The target was a cyanobacterial ribosomal-protein-alanine acetyltransferase, possibly just one domain of it: MAIHPDYQGQGFGQALLYALLKSAHQRKLEWATLEVRSSNLAAISLYQKFGFQEAGRRRGYYQDSGEDALILWLGGLQKPEFEQDLAKWEGEIRDRLTYLLQEV

The starting binder was a nanobody, numbered here sequentially along its chain: EVQLVESGGGLVQAGESLRLSCAASGSTSGIIYMGWYRQPPGKQREGVAAIIGDAFTLYAESVKGRFAISKANAKNTVYLQMNSLRPEDTAVYYCKVRKGSDSYWGQGTQVTVSS

Folding the sequences together gives this model.
Amino acid sequence: MAIHPDYQGQGFGQALLYALLKSAHQRKLEWATLEVRSSNLAAISLYQKFGFQEAGRRRGYYQDSGEDALILWLGGLQKPEFEQDLAKWEGEIRDRLTYLLQEV
Amino acid sequence: EVQLVESGGGLVQAGESLRLSCAASGSTSGIIYMGWYRQPPGKQREGVAAIIGDAFTLYAESVKGRFAISKANAKNTVYLQMNSLRPEDTAVYYCKVRKGSDSYWGQGTQVTVSS
């Protein structure tokens, strides 16, 4: 999963990832995995903020650049305590994004 | 290019409800932010509510608990359910969407709440 560059750095990536993880929790999914360009430090930082951890690397995965993919993994999505993580992230994201309503 | 059409405005008494609709058409792929803004008489336009993606919602403090934003993805339509309306909610209500760095606005729909 990747966030379109026009939305990076504005907090939208956090909101979209939160929504996906909340949906996964509601569906009782146990873990999530994703691939990301090894040079995409902004995306890697975002995923790690939500608890994703590096689980591997696929050499030369991206055809356009020959760049490696980092494989990131997050487990425990089904556990009741994950709701506490979701609530914390929701609050942080809401605080960051509420000022967007002041932009006209 | 995105076109926005608001509907559902009107004259109501305090305490009543209205539901606004905003239908987006044209080049609508890539729209992530959809929101409602309002311009009260003699005042500047202000944000009311927004939805990011399909589910993450934001509200101005003055409308929390009374207004609810929702989205029908298949129709590229965003709704604003306005309950327990007050005279101070009187305004022209505008729909706004963001596509990339561009913003698009509707023409607005008048909501008038009498005491």
């Amino acid at each position: 999963m990747a966030i379109h560059p026009d939305y990076q750095g504005q907090g939208f990536g956090q909101a979209l990832l939160y929504a996906l993880l909340k949906s996964a929790h509601q569906r009782k999914l146990e873990w999530a995995t994703l691939e990301v360009r090894s040079s995409n430090l902004a995306a890697i930082s975002l995923y790690q903020k939500f608890g994703f951890q590096e689980a591997g690397r696929r050499r030369g995965y991206y055809q356009d650049s020959g760049e490696d993919a980092l494989i990131l993994w997050l487990g425990g999505l089904q556990k009741p305590e994950f709701e506490q993580d979701l609530a914390k992230w929701e609050g942080e994201i809401r605080d960051r994004l509420t000022y967007l309503l002041q932009e006209v | 290019e995105v076109q926005l059409v608001e509907s559902g405005g009107g004259l109501v008494q305090a305490g009543e409800s209205l539901r606004l609709s905003c239908a987006a058409s044209g080049s609508t792929s890539g729209i992530i932010y959809m929101g409602w803004y309002r311009q009260p008489p003699g005042k500047q336009r202000e944000g009311v509510a927004a939805i990011i993606g399909d589910a993450f919602t934001l509200y101005a403090e003055s409308v929390k608990g009374r207004f609810a934003i929702s989205k029908a993805n298949a129709k590229n339509t965003v709704y604003l359910q306005m309950n327990s309306l007050r005279p101070e909610d009187t305004a022209v209500y505008y729909c706004k969407v963001r596509k990339g760095s561009d913003s698009y606005w509707g023409q607005g729909t008048q909501v008038t709440v009498s005491s």

The site was a largely hydrophobic surface formed by helical target residues from Tyr7 to Ala19 and from Ile93 to Leu101, plus the tail ending at Val104. The binder's CDR2 laid Ile52, Phe56 and Leu58 across the helices, CDR1 and CDR3 gathered around target Tyr7 and Phe12, and the framework met target Leu101 and the tail. Every structure and binding effect described here was computed rather than measured.

The first candidate changed Leu58 to Tyr in CDR2, which sharply lowered predicted affinity from the starting baseline. Leucine had rested against target Arg94, Leu97 and Leu101, whereas with tyrosine the binder could not be placed reliably. A bulky, polar-tipped ring may not have fitted against that helix. The starting sequence remained the working design.

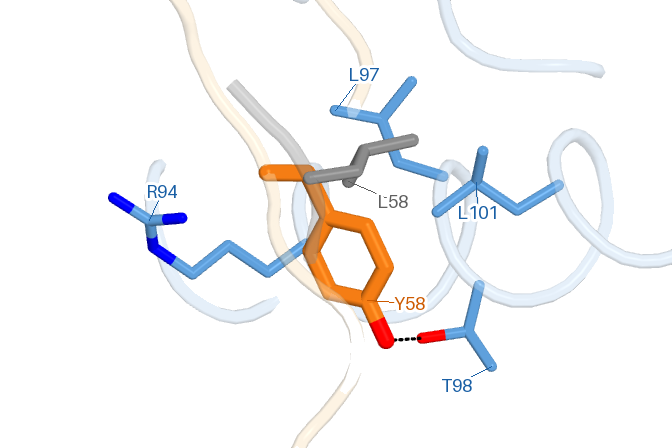
Leu58 to Tyr, with the old side chain gray, the new one orange, and target Arg94, Leu97, Thr98 and Leu101 blue. Each close-up shows one of several predicted models, with close polar atoms joined by dashes; only those that persist from model to model count as bonds in the text.

A candidate combining Gly53 to Arg, Phe56 to Ser and Leu58 to Ile was expected to come out behind the working design if tested. It too gave no dependable binding geometry. Phe56 had bridged the target's helices, touching Ala15 and Tyr18 on one and Glu90, Ile93 and Arg94 on the other. Serine could hardly cover that surface, although the arginine, replacing a glycine that grazed target Leu16, may also have contributed.

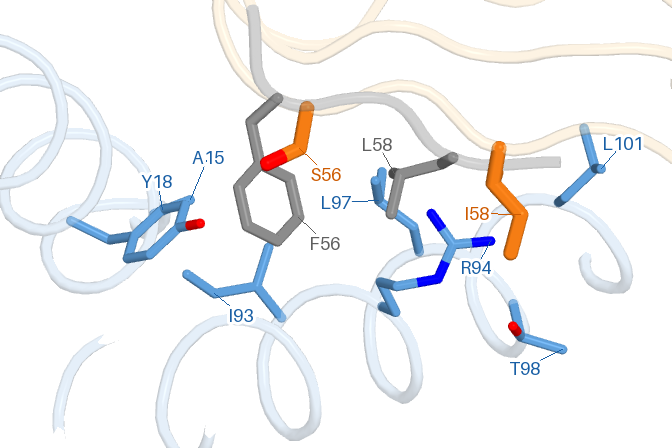
Phe56 to Ser and Leu58 to Ile, beside target Ala15, Tyr18, Ile93, Arg94, Leu97 and Leu101.

With Ala55 to Ser, also in CDR2, modelled affinity appeared higher than that of the working design. Alanine had made no lasting contact, and serine only brushed target Ala19, while binder Phe56 lost touch with target Glu90. These small changes did not explain the gain. Ser55 was carried forward.

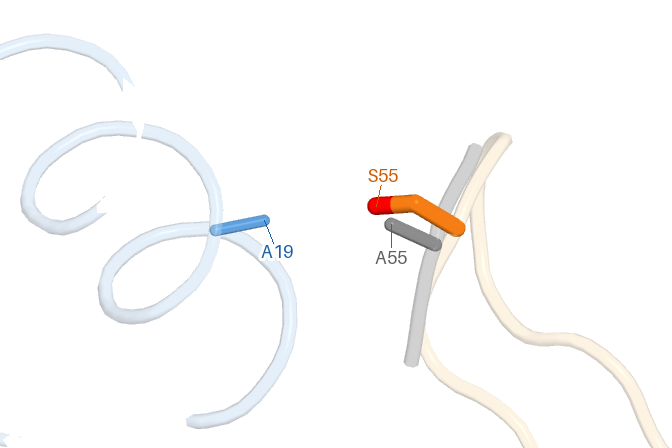
Ala55 to Ser, beside target Ala19.

For Ala50 to Ile, the predicted binding outlook was positive. At the start of CDR2, alanine had scarcely reached target Leu101, but isoleucine sat against both Leu100 and Leu101, probably filling spare hydrophobic space. Binder Tyr33 also gained a hydrogen bond to target Glu103, while binder Leu58 and Arg98 lost their respective contacts with target Leu101 and Phe12. Ile50 joined Ser55 in the working design.

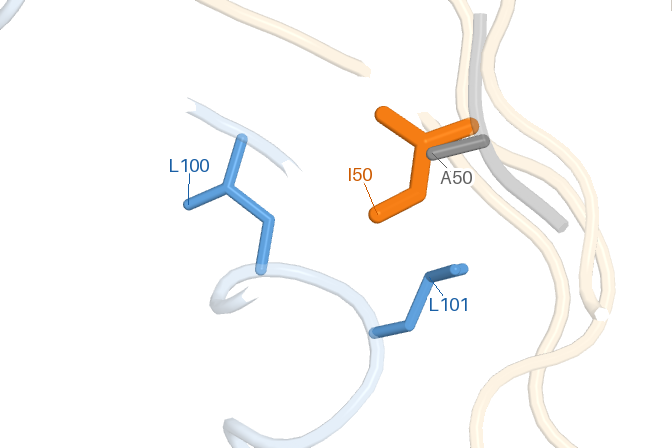
Ala50 to Ile, beside target Leu100 and Leu101.

Against the target, the CDR3 mutation Arg98 to Phe was predicted to perform on par with the working design. It exchanged a hydrogen bond to target Gln10 and a salt bridge to Glu103 for contact with the target's Phe12 ring. Binder Tyr33 and Lys96 also lost hydrogen bonds to target Glu103, and binder Tyr37 left target Leu101. The aromatic contact may have offset these losses, but the mutation was not kept.

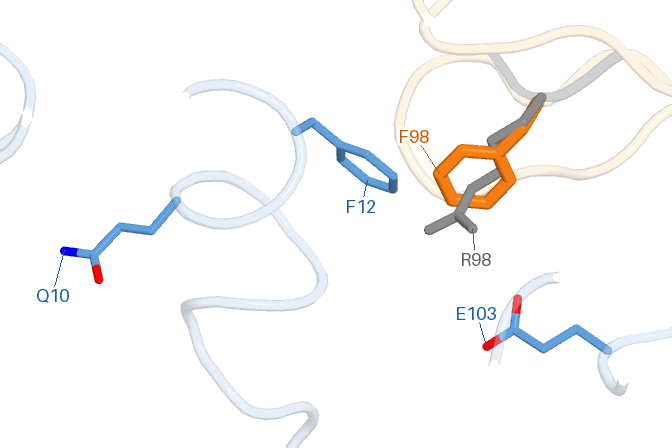
Arg98 to Phe, with target Gln10, Phe12 and Glu103.

Together, Gly30 to Glu, Ser55 to Gly and Leu58 to Ile held computed affinity at the working design's baseline. The CDR1 glutamate reached target His4 but lay near the like charge of Asp6. Gly55 skimmed target Ala19 as serine had, Ile58 kept target Leu97 while trading Arg94 for Leu101, and binder Phe56 regained target Glu90. The effects could have been small or could have cancelled, and none of the mutations was retained.

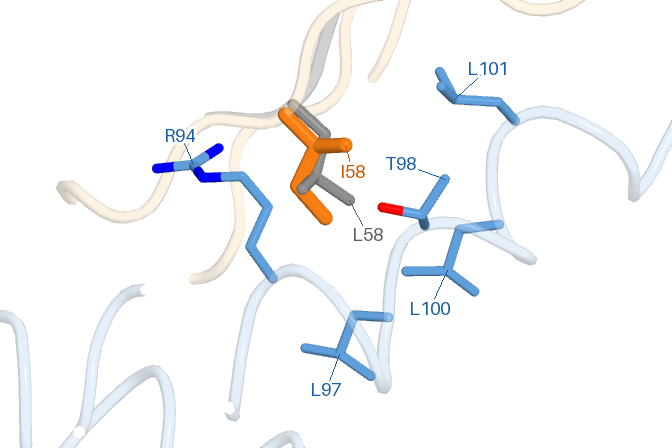
Leu58 to Ile, with target Arg94, Leu97, Leu100 and Leu101.

If tested, Ile31 to Tyr was expected to finish level with the working design. The backbone of this CDR1 residue had been hydrogen-bonded to target Tyr7, whereas the tyrosine made no persistent contact. That suggested the bond contributed little and the ring had nothing useful within reach. Ile31 stayed.

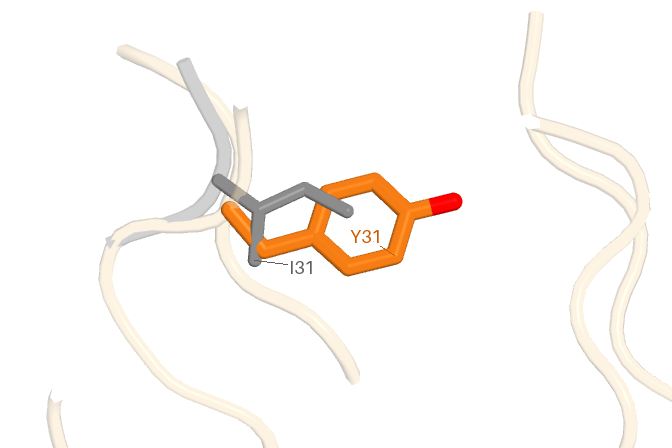
Ile31 to Tyr, with no target residue near enough to be drawn.

Changing Ile50 to Val seemed to leave predicted affinity the same. The shorter side chain kept target Leu100 but lost Leu101, while binder Ile52 and Leu58 both picked up contact with target Leu100. A smaller branched hydrophobe apparently sufficed, perhaps because its neighbours shared the packing. The working design kept isoleucine.

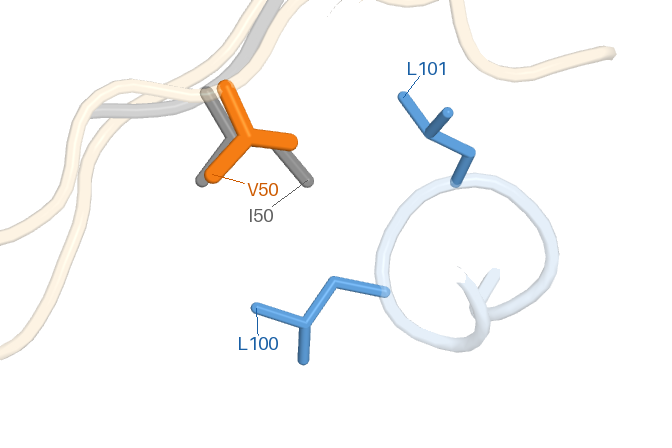
Ile50 to Val, beside target Leu100 and Leu101.

The computed binding outlook for Ile32 to Gly, Ile50 to Ala and Leu58 to Ala together was negative. Position 32 lost target Tyr7 and only grazed Phe12, position 50 lost target Leu100, and position 58 lost target Arg94. The binder shifted, and although its Tyr33 and Ile52 found new contacts, the backbone hydrogen bonds from Gly47 to target Leu101 and from Thr57 to target Arg94 disappeared. Removing so much hydrophobic bulk probably loosened the fit, though no single mutation could be blamed.

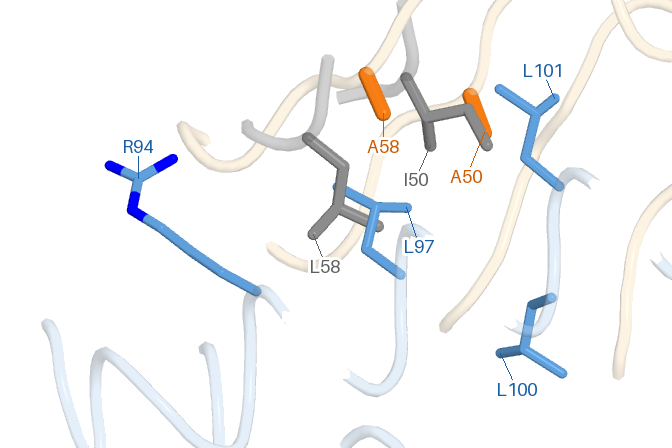
Leu58 to Ala and Ile50 to Ala, with target Arg94, Leu97, Leu100 and Leu101.

The Gly30 to Lys candidate was modelled as performing about as well against the target as the working design. Glycine had made glancing contact with target Asp6, and lysine lay against target His4 instead, with no salt bridge to the aspartate. This edge of the site seemed to offer little, and Gly30 remained.

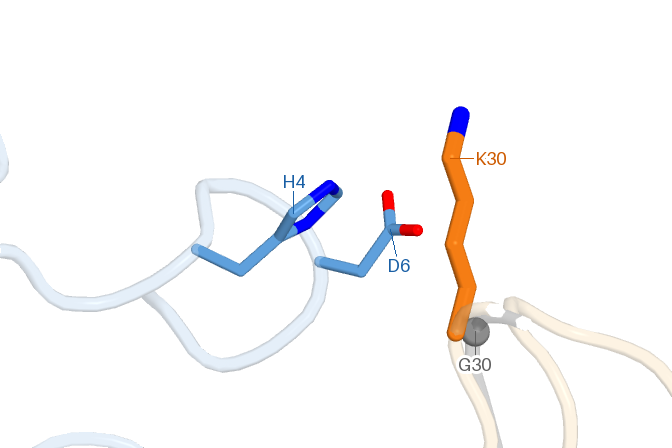
Gly30 to Lys, near target His4 and Asp6.

Taking the working design as the baseline, Arg98 to Lys left predicted affinity essentially unchanged. Lysine preserved the positive charge but held neither the hydrogen bond to target Gln10 nor the salt bridge to Glu103. Arginine's polar contacts therefore looked dispensable, as often happens where water competes for them. The mutation was not adopted.

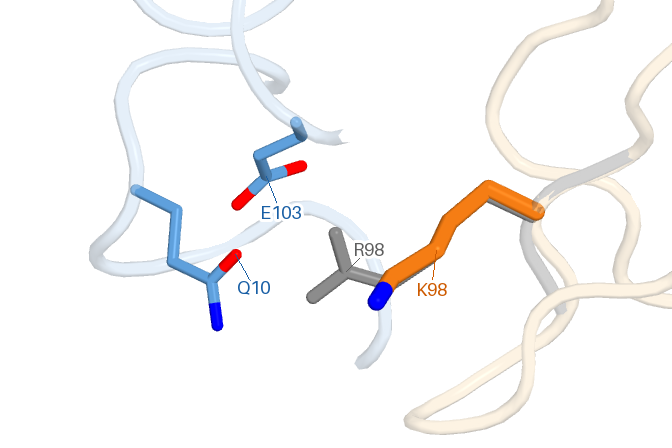
Arg98 to Lys, with target Gln10 and Glu103.

A candidate carrying Ile52 to Met, Thr57 to Ile and Leu58 to Ala was expected to fall far behind the working design in a binding test. Methionine kept target Ala15 but exchanged Phe12 for Leu97, position 57 lost its backbone hydrogen bond to target Arg94, and Ala58 no longer reached that arginine. Despite some new contacts elsewhere, binder Ile32 and Tyr33 both came off target Phe12, and Ile32 also left target Tyr7. Uncovering this aromatic patch was a plausible cost of the combined mutations.

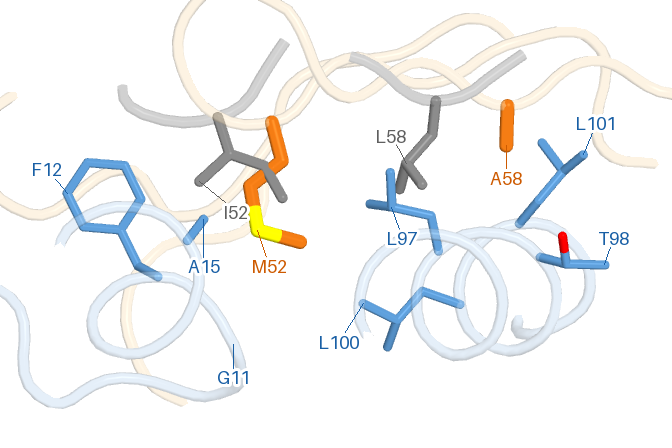
Ile52 to Met and Leu58 to Ala, with target Phe12, Ala15, Leu97, Leu100 and Leu101.

With Ile52 to His, Gly53 to Arg and Phe56 to Ile, modelled affinity appeared much lower than the working design's. The more polar histidine touched target Leu97 in place of Phe12 and Ala15, and the arginine found no stable partner. Ile56 retained target Tyr18 and Ile93 but lost Ala15 and Arg94. Binder Ile32, Tyr33 and Arg45 also lost target Tyr7, Phe12 and Val104, respectively. Disturbing CDR2 seemed to affect the whole interface, though the mutations' shares could not be separated.

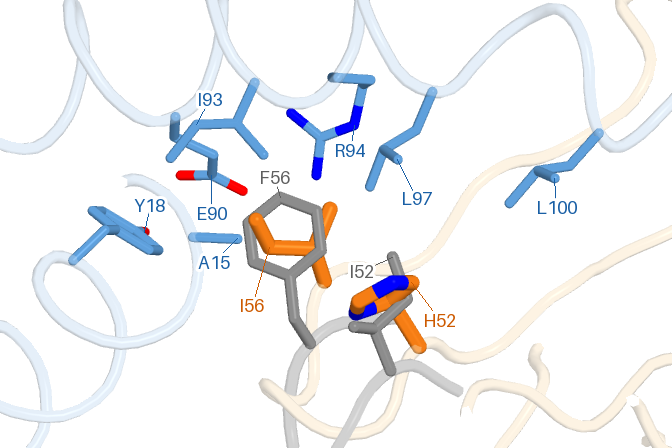
Phe56 to Ile and Ile52 to His, with target Ala15, Tyr18, Ile93, Arg94 and Leu97.

For Phe56 to Met alone, the predicted outlook for binding was unfavourable. Methionine kept target Tyr18, Ile93 and Arg94 and added Glu90, but lost Ala15, while binder Ile52 moved from target Phe12 to Leu97. Hydrophobicity alone was apparently not enough, and a flat, rigid ring probably spanned the helices better than a flexible chain. Phe56 stayed.

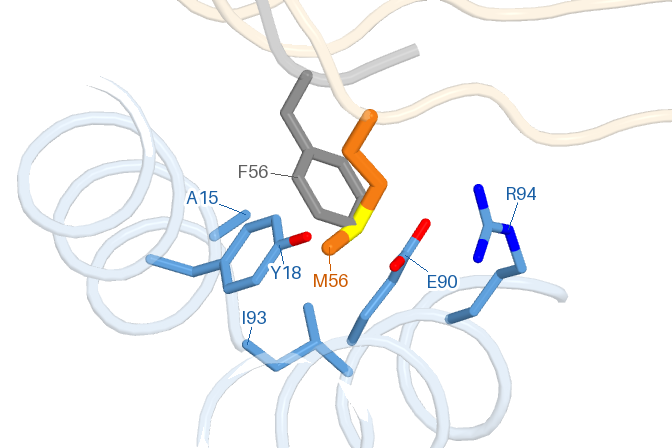
Phe56 to Met, among target Ala15, Tyr18, Glu90, Ile93 and Arg94.

Against the target, a candidate with Ser29 to Ala, Tyr33 to Ala and Arg98 to Phe was predicted to outperform the working design. Position 29 had no sustained contact before or after. Ala33 kept target Phe12 but gave up Leu100 and the hydrogen bond to Glu103, while Phe98 replaced arginine's polar contacts with packing against target Phe12 and Leu100. The binder shifted, bringing its Ile32 onto target Leu16, its Gln44 onto target Glu103, and its Arg45 into a backbone hydrogen bond with target Val104. Binder Tyr37 lost target Leu101, and binder Lys96 lost its bond to target Glu103.

Since Phe98 alone had been neutral, trimming Tyr33 may have let the new ring reach target Leu100, but no candidate isolated that pairing. All three mutations entered the working design.

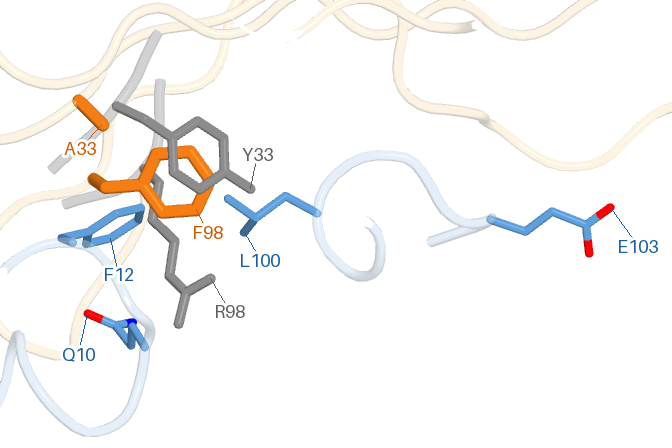
Tyr33 to Ala and Arg98 to Phe, with target Gln10, Phe12, Leu100 and Glu103.

On this background, Leu58 to Ile was expected to test level with the working design. Isoleucine again kept target Leu97 and exchanged Arg94 for Leu101, suggesting that either aliphatic shape suited this stretch of helix. Leucine was retained.

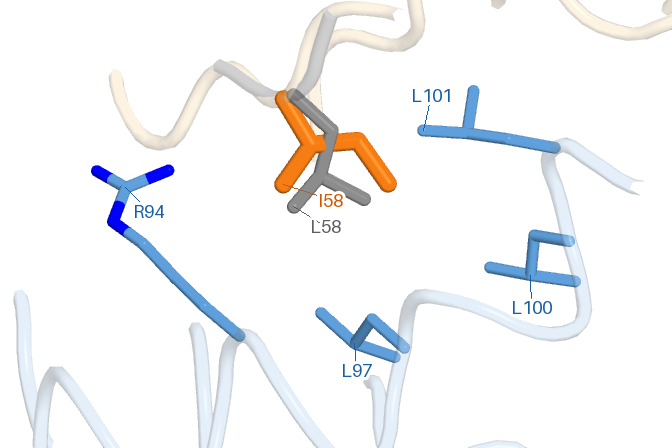
Leu58 to Ile, beside target Arg94, Leu97, Leu100 and Leu101.

The best design overall carried Ser29 to Ala, Tyr33 to Ala, Ala50 to Ile, Ala55 to Ser and Arg98 to Phe. It was predicted to bind far better than the start, with moderate confidence in the modelled interface. Its sequence was: EVQLVESGGGLVQAGESLRLSCAASGSTAGIIAMGWYRQPPGKQREGVAIIIGDSFTLYAESVKGRFAISKANAKNTVYLQMNSLRPEDTAVYYCKVFKGSDSYWGQGTQVTVSS

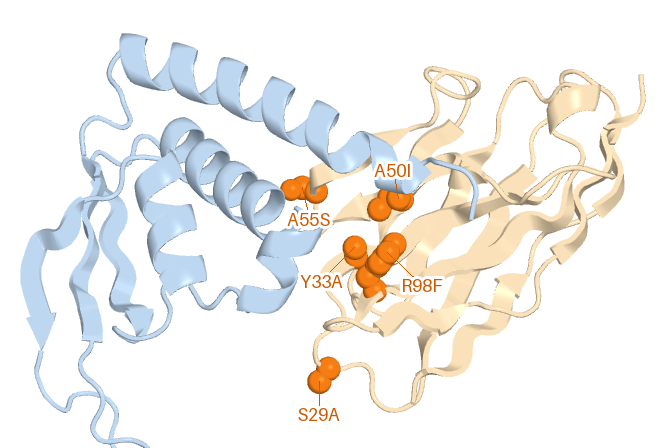
The whole final complex, with the target pale blue, the binder pale orange and the side chains that differ from the start as orange spheres.

For this target, the predictions favoured a continuous hydrophobic face centred on CDR2. That meant a phenylalanine at binder position 56 to bridge the helices, isoleucine or valine at 50 against target Leu100, and leucine or isoleucine at 58 against target Leu97. Target Phe12 was best covered by binder Ile32, Ile52 and Phe98 alongside a small Ala33, although that evidence came from combined mutations. Serine was preferred to alanine at 55 for no clear structural reason. Backbone hydrogen bonds from binder Arg45, Gly47, Thr57 and Gly100 framed this face, while the salt bridge to target Glu103 appeared expendable and the mutations at binder positions 30 and 31 added nothing evident. The predictions argued against tyrosine at 58, against removing the ring at 56, and against combinations that replaced Ile52 or cut the branched hydrophobic residues down to alanine or glycine.